A tryptophan on a short helical stretch is the most distinctive residue of the site considered here, on a metallophosphoesterase family protein from a Planctomycetota bacterium. Beside it lie an alanine-rich helix bearing acidic side chains and a loop containing arginine and isoleucine. The binder is a 64-residue miniprotein that presents two helices to this surface.

Target sequence: MAESEHPQTVPVPKWVISDTHFGHANILEYCPWRRTWAGSVADHDAALIAAWCERVKPNDWVLHLGDFALGTKDALLAARRSVPGRILLVRGNHDRSKTAMREAGIELVCSAVRILDGDRYWFGRHNPAAFSPREAARGVRLLHGHCHGNGLPVDIHPAVRAQAFDCSLDALRSIGPVPWESVSGGSAVTEV

Starting binder sequence: MSASDDEERERQRAQFEYIARAFARVMRRLRRQQPQTPEERAAREQLFEAYRRFLRRMARFFRQ

A model of the two together, with the target as the first chain:
Amino acid sequence: MAESEHPQTVPVPKWVISDTHFGHANILEYCPWRRTWAGSVADHDAALIAAWCERVKPNDWVLHLGDFALGTKDALLAARRSVPGRILLVRGNHDRSKTAMREAGIELVCSAVRILDGDRYWFGRHNPAAFSPREAARGVRLLHGHCHGNGLPVDIHPAVRAQAFDCSLDALRSIGPVPWESVSGGSAVTEV
Amino acid sequence: MSASDDEERERQRAQFEYIARAFARVMRRLRRQQPQTPEERAAREQLFEAYRRFLRRMARFFRQ
Repeated sequence: MAESEHPQTVPVPKWVISDTHFGHANILEYCPWRRTWAGSVADHDAALIAAWCERVKPNDWVLHLGDFALGTKDALLAARRSVPGRILLVRGNHDRSKTAMREAGIELVCSAVRILDGDRYWFGRHNPAAFSPREAARGVRLLHGHCHGNGLPVDIHPAVRAQAFDCSLDALRSIGPVPWESVSGGSAVTEV
Repeated sequence: MSASDDEERERQRAQFEYIARAFARVMRRLRRQQPQTPEERAAREQLFEAYRRFLRRMARFFRQ
């Protein structure tokens, strides 16, 4: 699908994560860092849910850069019920339609987002190949998922490569959501 | 207190109990294994810290 849709402008989230893949039978086969702390998909999902529950308060916004849960609709519903917070989902290639994801209890579902804080912007898309050089020129960072910490496509535009930031838990090395300040970067917005 | 408030508290209790059972299973398995690399050790430390924080939250919830 063409990823030319204009991003929806949203306020700064408190938390960020991507590519949780709740319920995905083969996730440990594809993501070796996850095997360092999980011996089964059940343990993987339980650890993520527990960390999410420990960190996120019910009214906190969580930006999720896509691929929330895999499997049946019931598995999606179970995953959504297990984690607190208000979820802003940027749809990934394994996520269901916007309507289906909202019906499952995801508060806001977008194809792309623009996050505004003061005079600064961040762009969010699941697949980094969907970013444009124009977004790279405007944004402090281009937040994405999809790659699982394995790097960007070799043919990605150099400006996009320079600004892309992988928010998958694999790239973040975080079992659970991280504070916005951990991913926002940029000289004028972030001083950690 | 409304029926809606009672349903919310019961849901929270069920969630805590589910998470507690899941953590116990994960922690039991991790205690039987030694980390082979610094990366494995770092990841396990994240889980132990999350577990300790979860236990404190659970204790506060059941005290109310």

All structures are computed, and the effect of each substitution is inferred from the modelled interface rather than measured. Each round alters the parent sequence, meaning the best design up to that point.

## Round 1: position 43

Ala43, on the binder's second helix, rests against target Trp37 and is replaced in p.Ala43Arg. What this substitution does is sharply reduce predicted binding, and the parent sequence is kept. The variant cannot be placed on the target with confidence. A long, charged side chain is probably hard to accommodate where a methyl group meets the indole ring.

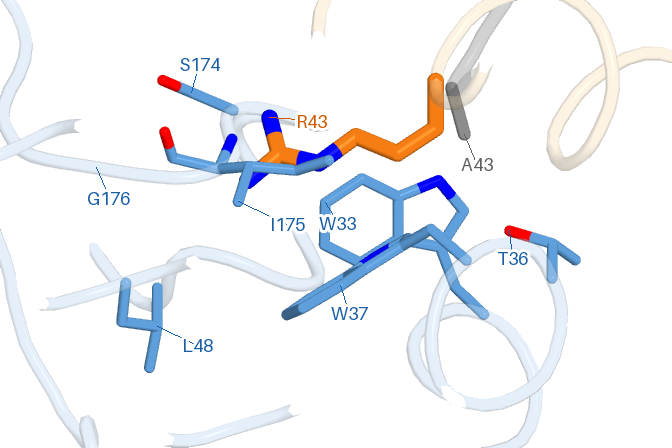
The p.Ala43Arg variant is laid onto the earlier pose near target Trp33, Thr36, Trp37 and Ile175, with the old side chain gray, the new one orange and target residues blue. These views use one predicted model apiece and draw its polar contacts as dashes; some don't hold up in repeat predictions, and the text doesn't count them.

## Round 2: position 53

The substitution p.Arg53Ile removes a second-helix arginine that lies against target Glu54 and forms a salt bridge with it. Of the two sequences, the better predicted binder is the parent, which is retained. No reliable arrangement emerges for the variant. Isoleucine cannot pair with a carboxylate, so the lost charge interaction is a plausible cause.

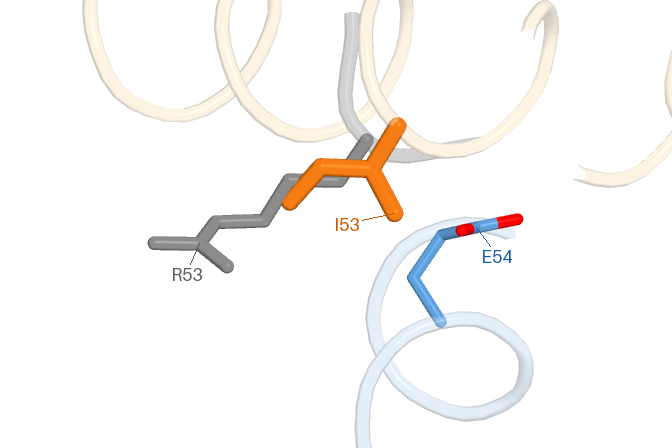
The p.Arg53Ile substitution is shown with target Glu54.

## Round 3: position 50

Binder Ala50, on the second helix, only grazes target Ala51 and Glu54. Should p.Ala50Leu be made, recognition of the target is predicted to improve greatly, and this variant becomes the parent sequence.

The leucine packs against target Ala51 and Ile175, apparently filling a hydrophobic space that alanine leaves open. Other contacts adjust: binder Arg57 gains a salt bridge to target Glu54, while binder Arg29 loses its bridge to target Asp43.

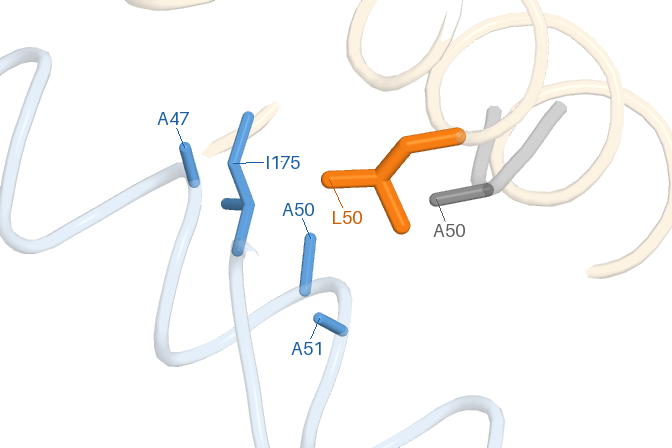
The p.Ala50Leu substitution is shown with target Ala47, Ala50, Ala51 and Ile175.

## Round 4: positions 19 and 29

This round combines p.Ile19Thr and p.Arg29Phe on the first helix. Binder Ile19 touches target Ala50, while Arg29 touches target Gly39 and hydrogen-bonds to the backbone of Trp37. The predicted affinity of the double variant is improved, and both substitutions are carried forward.

The binder shifts on the target. Thr19 now meets target Cys53, and Phe29 lies across target Trp37, Ala38, Gly39 and Asp43. Binder Tyr18 also gains contacts with target Ile49, Cys53 and Ser82. An aromatic ring may suit the surface formed by those small residues beside the tryptophan, but neither substitution can be credited separately.

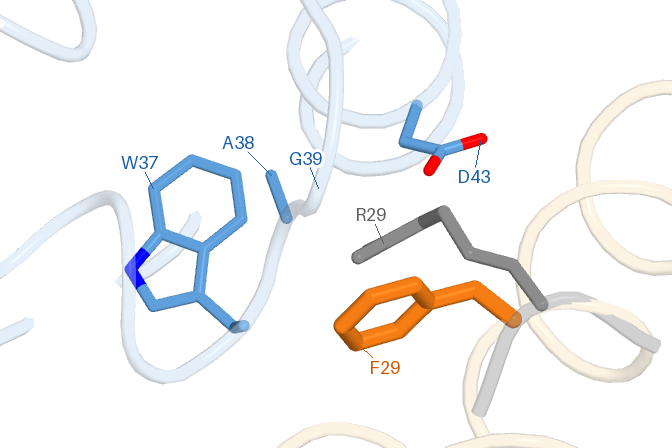
The p.Arg29Phe substitution is shown with target Trp37, Ala38, Gly39 and Asp43, with the old binder laid onto the new pose.

## Round 5: positions 19 and 46

Here p.Thr19Asn accompanies p.Gln46His. Binder Thr19 contacts target Cys53. Gln46, on the second helix, touches target Ser174 and Ile175 and hydrogen-bonds to the backbone of Arg173 and Ile175. Introducing the pair is expected to lower binding to the target, so neither is adopted.

Asn19 still reaches target Cys53. His46 stays against target Ile175 but exchanges the backbone hydrogen bonds for a bond to target Arg55, and binder Tyr18 loses touch with Cys53. The ring may fit the loop less well than a flexible amide, although the asparagine could equally be responsible.

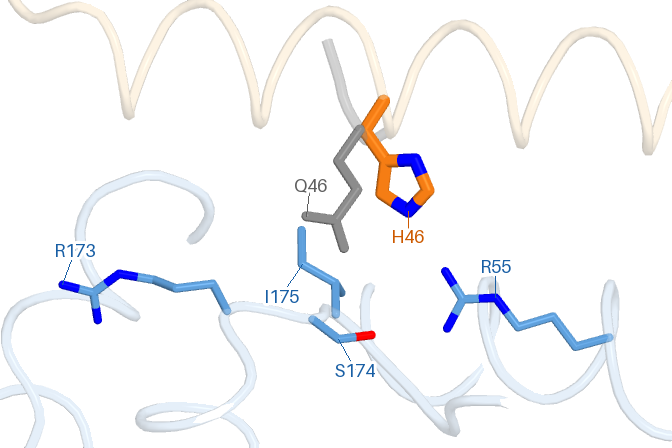
The p.Gln46His substitution is shown with target Arg55, Arg173, Ser174 and Ile175.

## Round 6: positions 23 and 25

The substitutions p.Phe23Leu and p.Arg25Lys both fall on the first helix. Binder Phe23 contacts target Ala50 and Glu54, while Arg25 lies along target Ala42 and Ala46 and forms a salt bridge with Asp43. With the parent sequence as the baseline, the pair greatly lowers predicted affinity and is discarded.

Leu23 retains only target Ala50, and Lys25 scarcely reaches Asp43. Binder Tyr18 also comes away from target Ile49, Cys53 and Ser82. The smaller side chains may seat the helix differently, but their individual effects are unresolved.

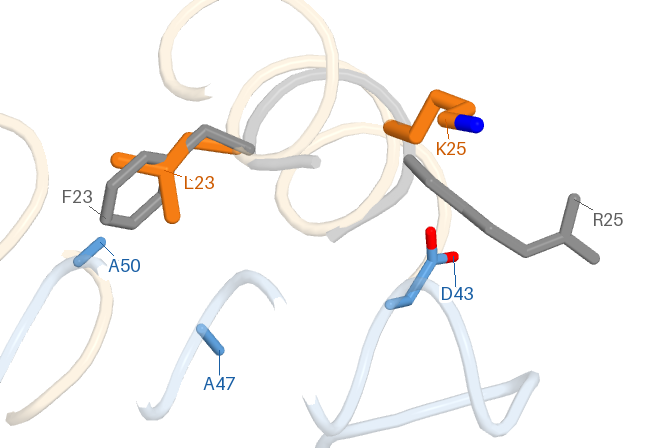
The p.Phe23Leu and p.Arg25Lys substitutions are shown with target Asp43, Ala47 and Ala50, with the old binder laid onto the new pose.

## Round 7: position 40

Binder Glu40, early in the second helix, lies against target Thr36 and loses its charge in p.Glu40Gln. What this does is leave predicted binding about as it was, and the parent sequence stands. Glutamine makes the same contact, suggesting that the charge matters little here.

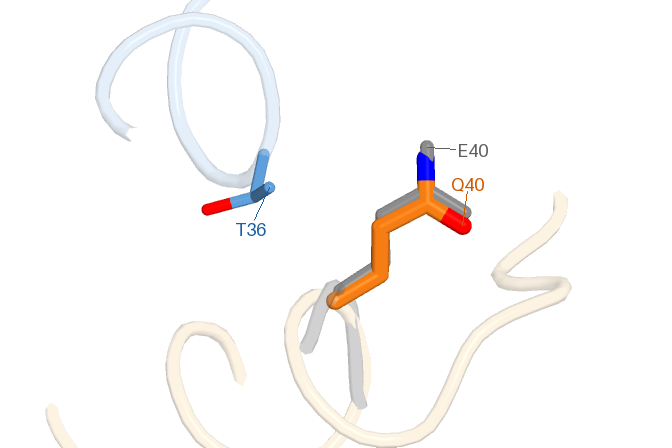
The p.Glu40Gln substitution is shown with target Thr36.

## Round 8: position 18

The substitution p.Tyr18His alters a first-helix residue that touches target Ile49, Cys53 and Ser82 and hydrogen-bonds to Ser82, including its backbone. Of the two sequences, the better predicted binder is the variant, which becomes the new parent.

His18 keeps the packing and backbone hydrogen bond at target Ser82 but gives up the rest, while binder Ala22 gains contact with target Ile49. The smaller ring may let the helix settle more closely, despite touching less of the target itself.

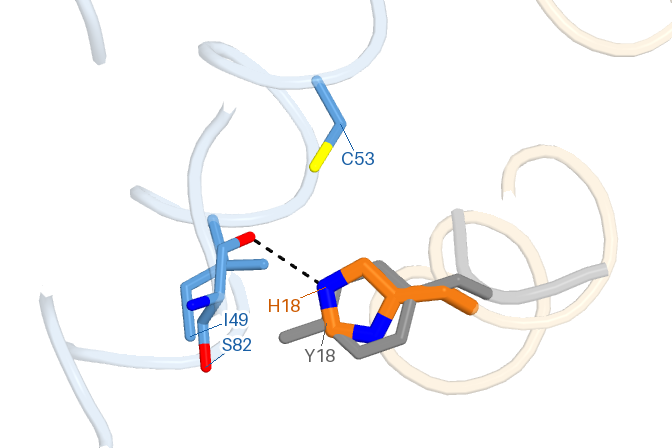
The p.Tyr18His substitution is shown with target Ile49, Cys53 and Ser82.

## Round 9: position 25

Binder Arg25 runs along target Ala42, Asp43 and Ala46, forming a salt bridge with the aspartate. Should p.Arg25Met be made, recognition of the target is expected to continue essentially unaltered, so the arginine stays.

Methionine preserves the contacts with both alanines without the salt bridge. Nonpolar packing therefore seems sufficient here, and loss of this bridge alone is unlikely to explain round 6.

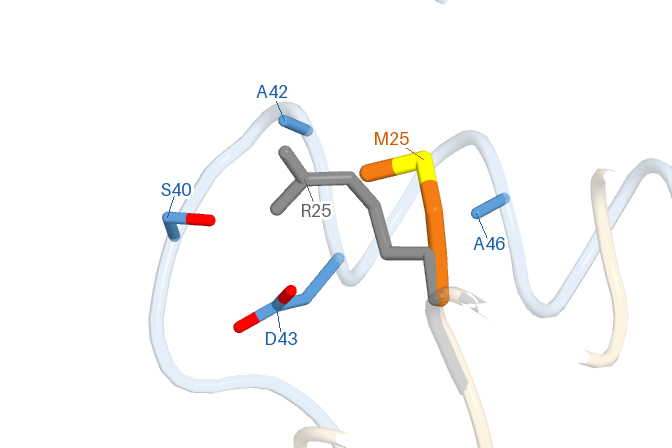
The p.Arg25Met substitution is shown with target Ser40, Ala42, Asp43 and Ala46.

## Round 10: positions 25 and 43

This round pairs p.Arg25Tyr with p.Ala43Arg. Binder Arg25 has the contacts just described, and Ala43 now sits against target Thr36 and Trp37. Predicted affinity for the combination is compromised, and the parent sequence is kept.

Tyr25 touches only target Ala46. Arg43 spreads over target Trp33, Thr36, Trp37 and Ile175, but binder Glu39 loses its salt bridge to target Arg173, and Gln46 loses its hydrogen bonds to that loop. Crowding by the arginine would agree with round 1, though the tyrosine may contribute.

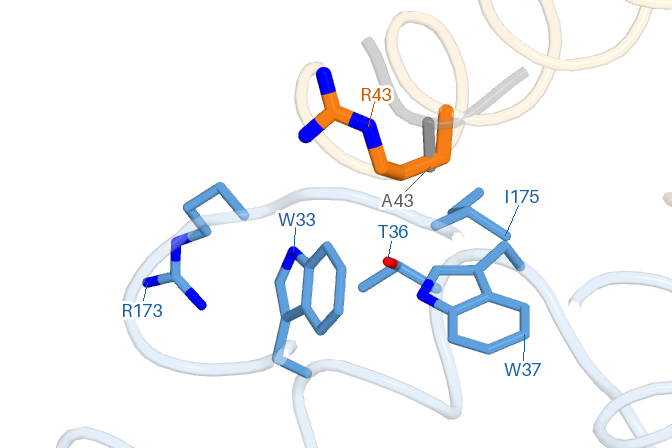
The p.Ala43Arg substitution is shown with target Trp33, Thr36, Trp37, Arg173 and Ile175.

## Round 11: position 47

Binder Leu47, on the second helix, contacts target Ile175. Introducing p.Leu47Asn is predicted to leave binding to the target largely intact, and the leucine is retained.

Asparagine only brushes target Trp37 and Ile175, and binder Val26 loses contact with target Ala46. These interactions appear to contribute little in this background.

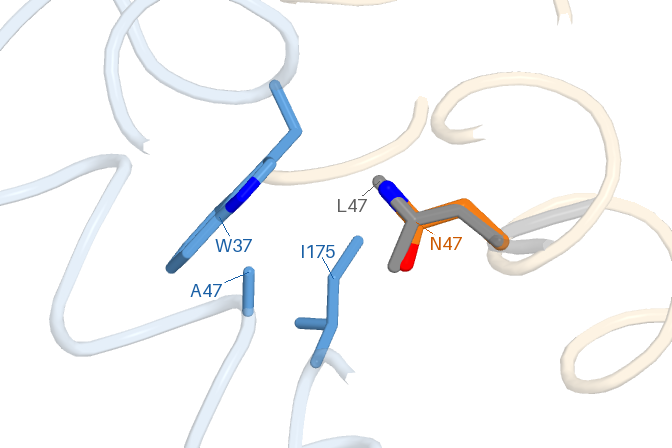
The p.Leu47Asn substitution is shown with target Trp37, Ala47 and Ile175.

## Round 12: position 54

Binder Phe54, on the second helix, lies against target Glu54 and is replaced in p.Phe54Lys. With the parent sequence as the baseline, this lowers predicted affinity sharply and is not adopted.

Despite its opposite charge, the lysine makes a backbone hydrogen bond with target Glu54 and no salt bridge. Binder Ala22 also leaves target Ile49 and Ala50, and binder Gln33 loses its hydrogen bond to the backbone of target Thr36. The ring's bulk probably helps to position the helices.

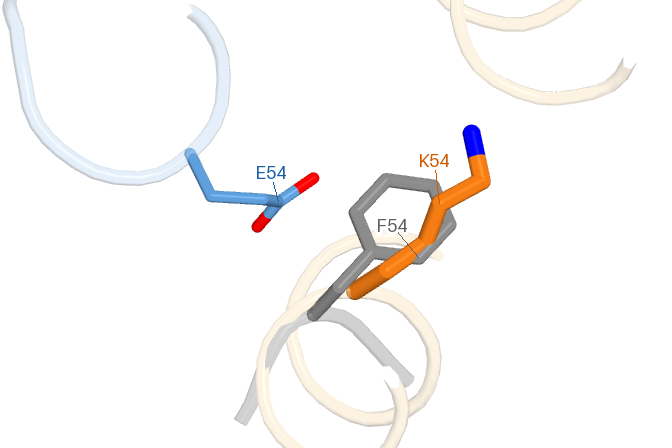
The p.Phe54Lys substitution is shown with target Glu54.

## Round 13: position 57

The substitution p.Arg57Ile removes a salt bridge between the far end of the binder's second helix and target Glu54. What it does is greatly reduce predicted binding, so the parent sequence stands. The position of the variant on the target is uncertain. As in round 2, a short hydrophobic side chain seems a poor replacement for an arginine paired with this glutamate.

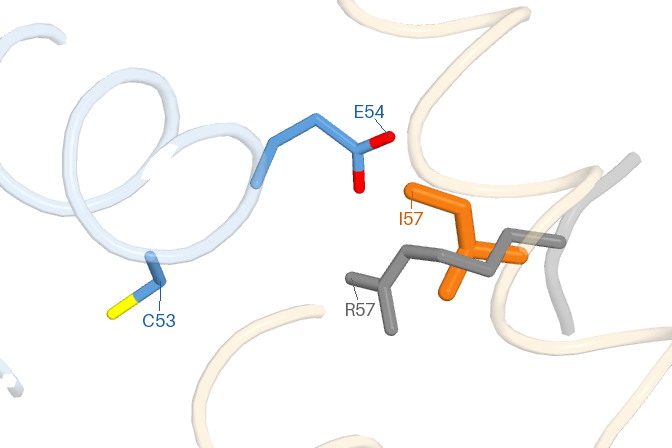
The p.Arg57Ile variant is laid onto the earlier pose beside target Cys53 and Glu54.

## Round 14: positions 15 and 46

Here p.Gln15Arg accompanies p.Gln46Ile. Binder Gln15, on the first helix, skims target Cys53, while Gln46 touches target Ile175 and hydrogen-bonds to the backbone of Arg173 and Ile175. Of the parent sequence and the variant, neither is the clearly better predicted binder, and the parent is kept.

Arg15 reaches target Pro58, whereas Ile46 makes only marginal contact with target Arg55 and Ile175. Either the loop hydrogen bonds are dispensable or the arginine offsets their loss, so they cannot be assumed to explain round 5.

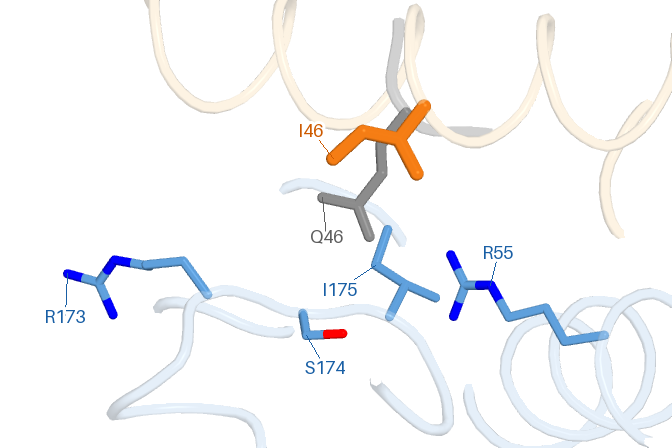
The p.Gln46Ile substitution is shown with target Arg55, Arg173, Ser174 and Ile175.

## Round 15: position 54

Binder Phe54, which rests on target Glu54, is replaced by a neutral amide in p.Phe54Gln. Should this substitution be made, recognition of the target is predicted to deteriorate, so the phenylalanine stays.

Glutamine hardly reaches the glutamate. Binder Arg57 gains a hydrogen bond to the backbone of target Glu54, but binder Gln33 again loses its bond to target Thr36. Together with round 12, this suggests that flexible polar side chains cannot supply the ring's packing.

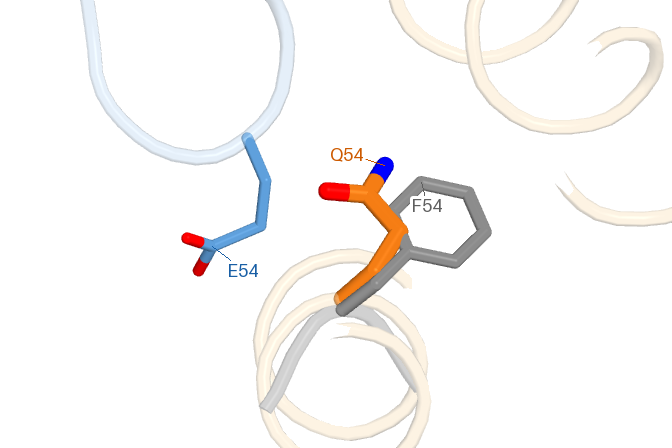
The p.Phe54Gln substitution is shown with target Glu54.

## The resulting design

The best design is the round 8 variant, which carries p.Tyr18His, p.Ile19Thr, p.Arg29Phe and p.Ala50Leu. Its interface is modelled with confidence, and it is predicted to bind far better than the starting design.

Final binder sequence: MSASDDEERERQRAQFEHTARAFARVMRFLRRQQPQTPEERAAREQLFELYRRFLRRMARFFRQ

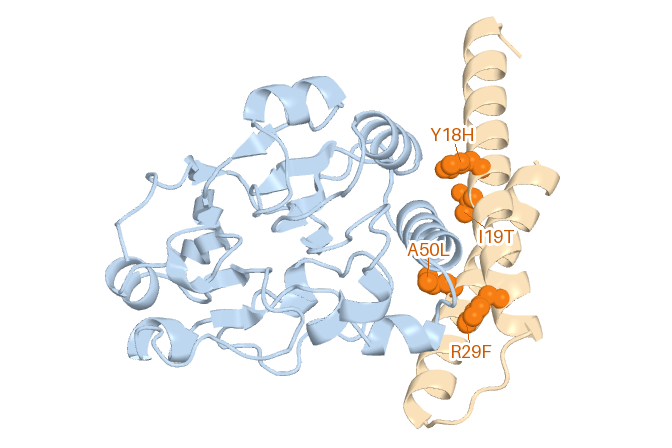
The whole final complex is shown with the target pale blue, the binder pale orange and side chains that differ from the start as orange spheres.

On the binder's second helix, the predictions favor leucine at position 50, which ends up against target Ala51, Glu54 and Arg55. Around target Glu54 they favor phenylalanine at 54 and arginine at 57. Arginine is also preferred to isoleucine at 53, although that was tested only in the starting design. Beside target Trp37, they favor keeping a small residue at 43.

On the first helix, they favor histidine over tyrosine at 18, facing target Ser82, and the combination of Thr19 at target Cys53 with Phe29 beside target Trp37. Phe23 is worth keeping, though it was never changed alone. Position 25 accepts arginine or methionine along the target's alanines, while 40 tolerates glutamine and 47 asparagine.

The predictions disfavor arginine at binder position 43, lysine or glutamine at 54, and isoleucine in place of either arginine near target Glu54.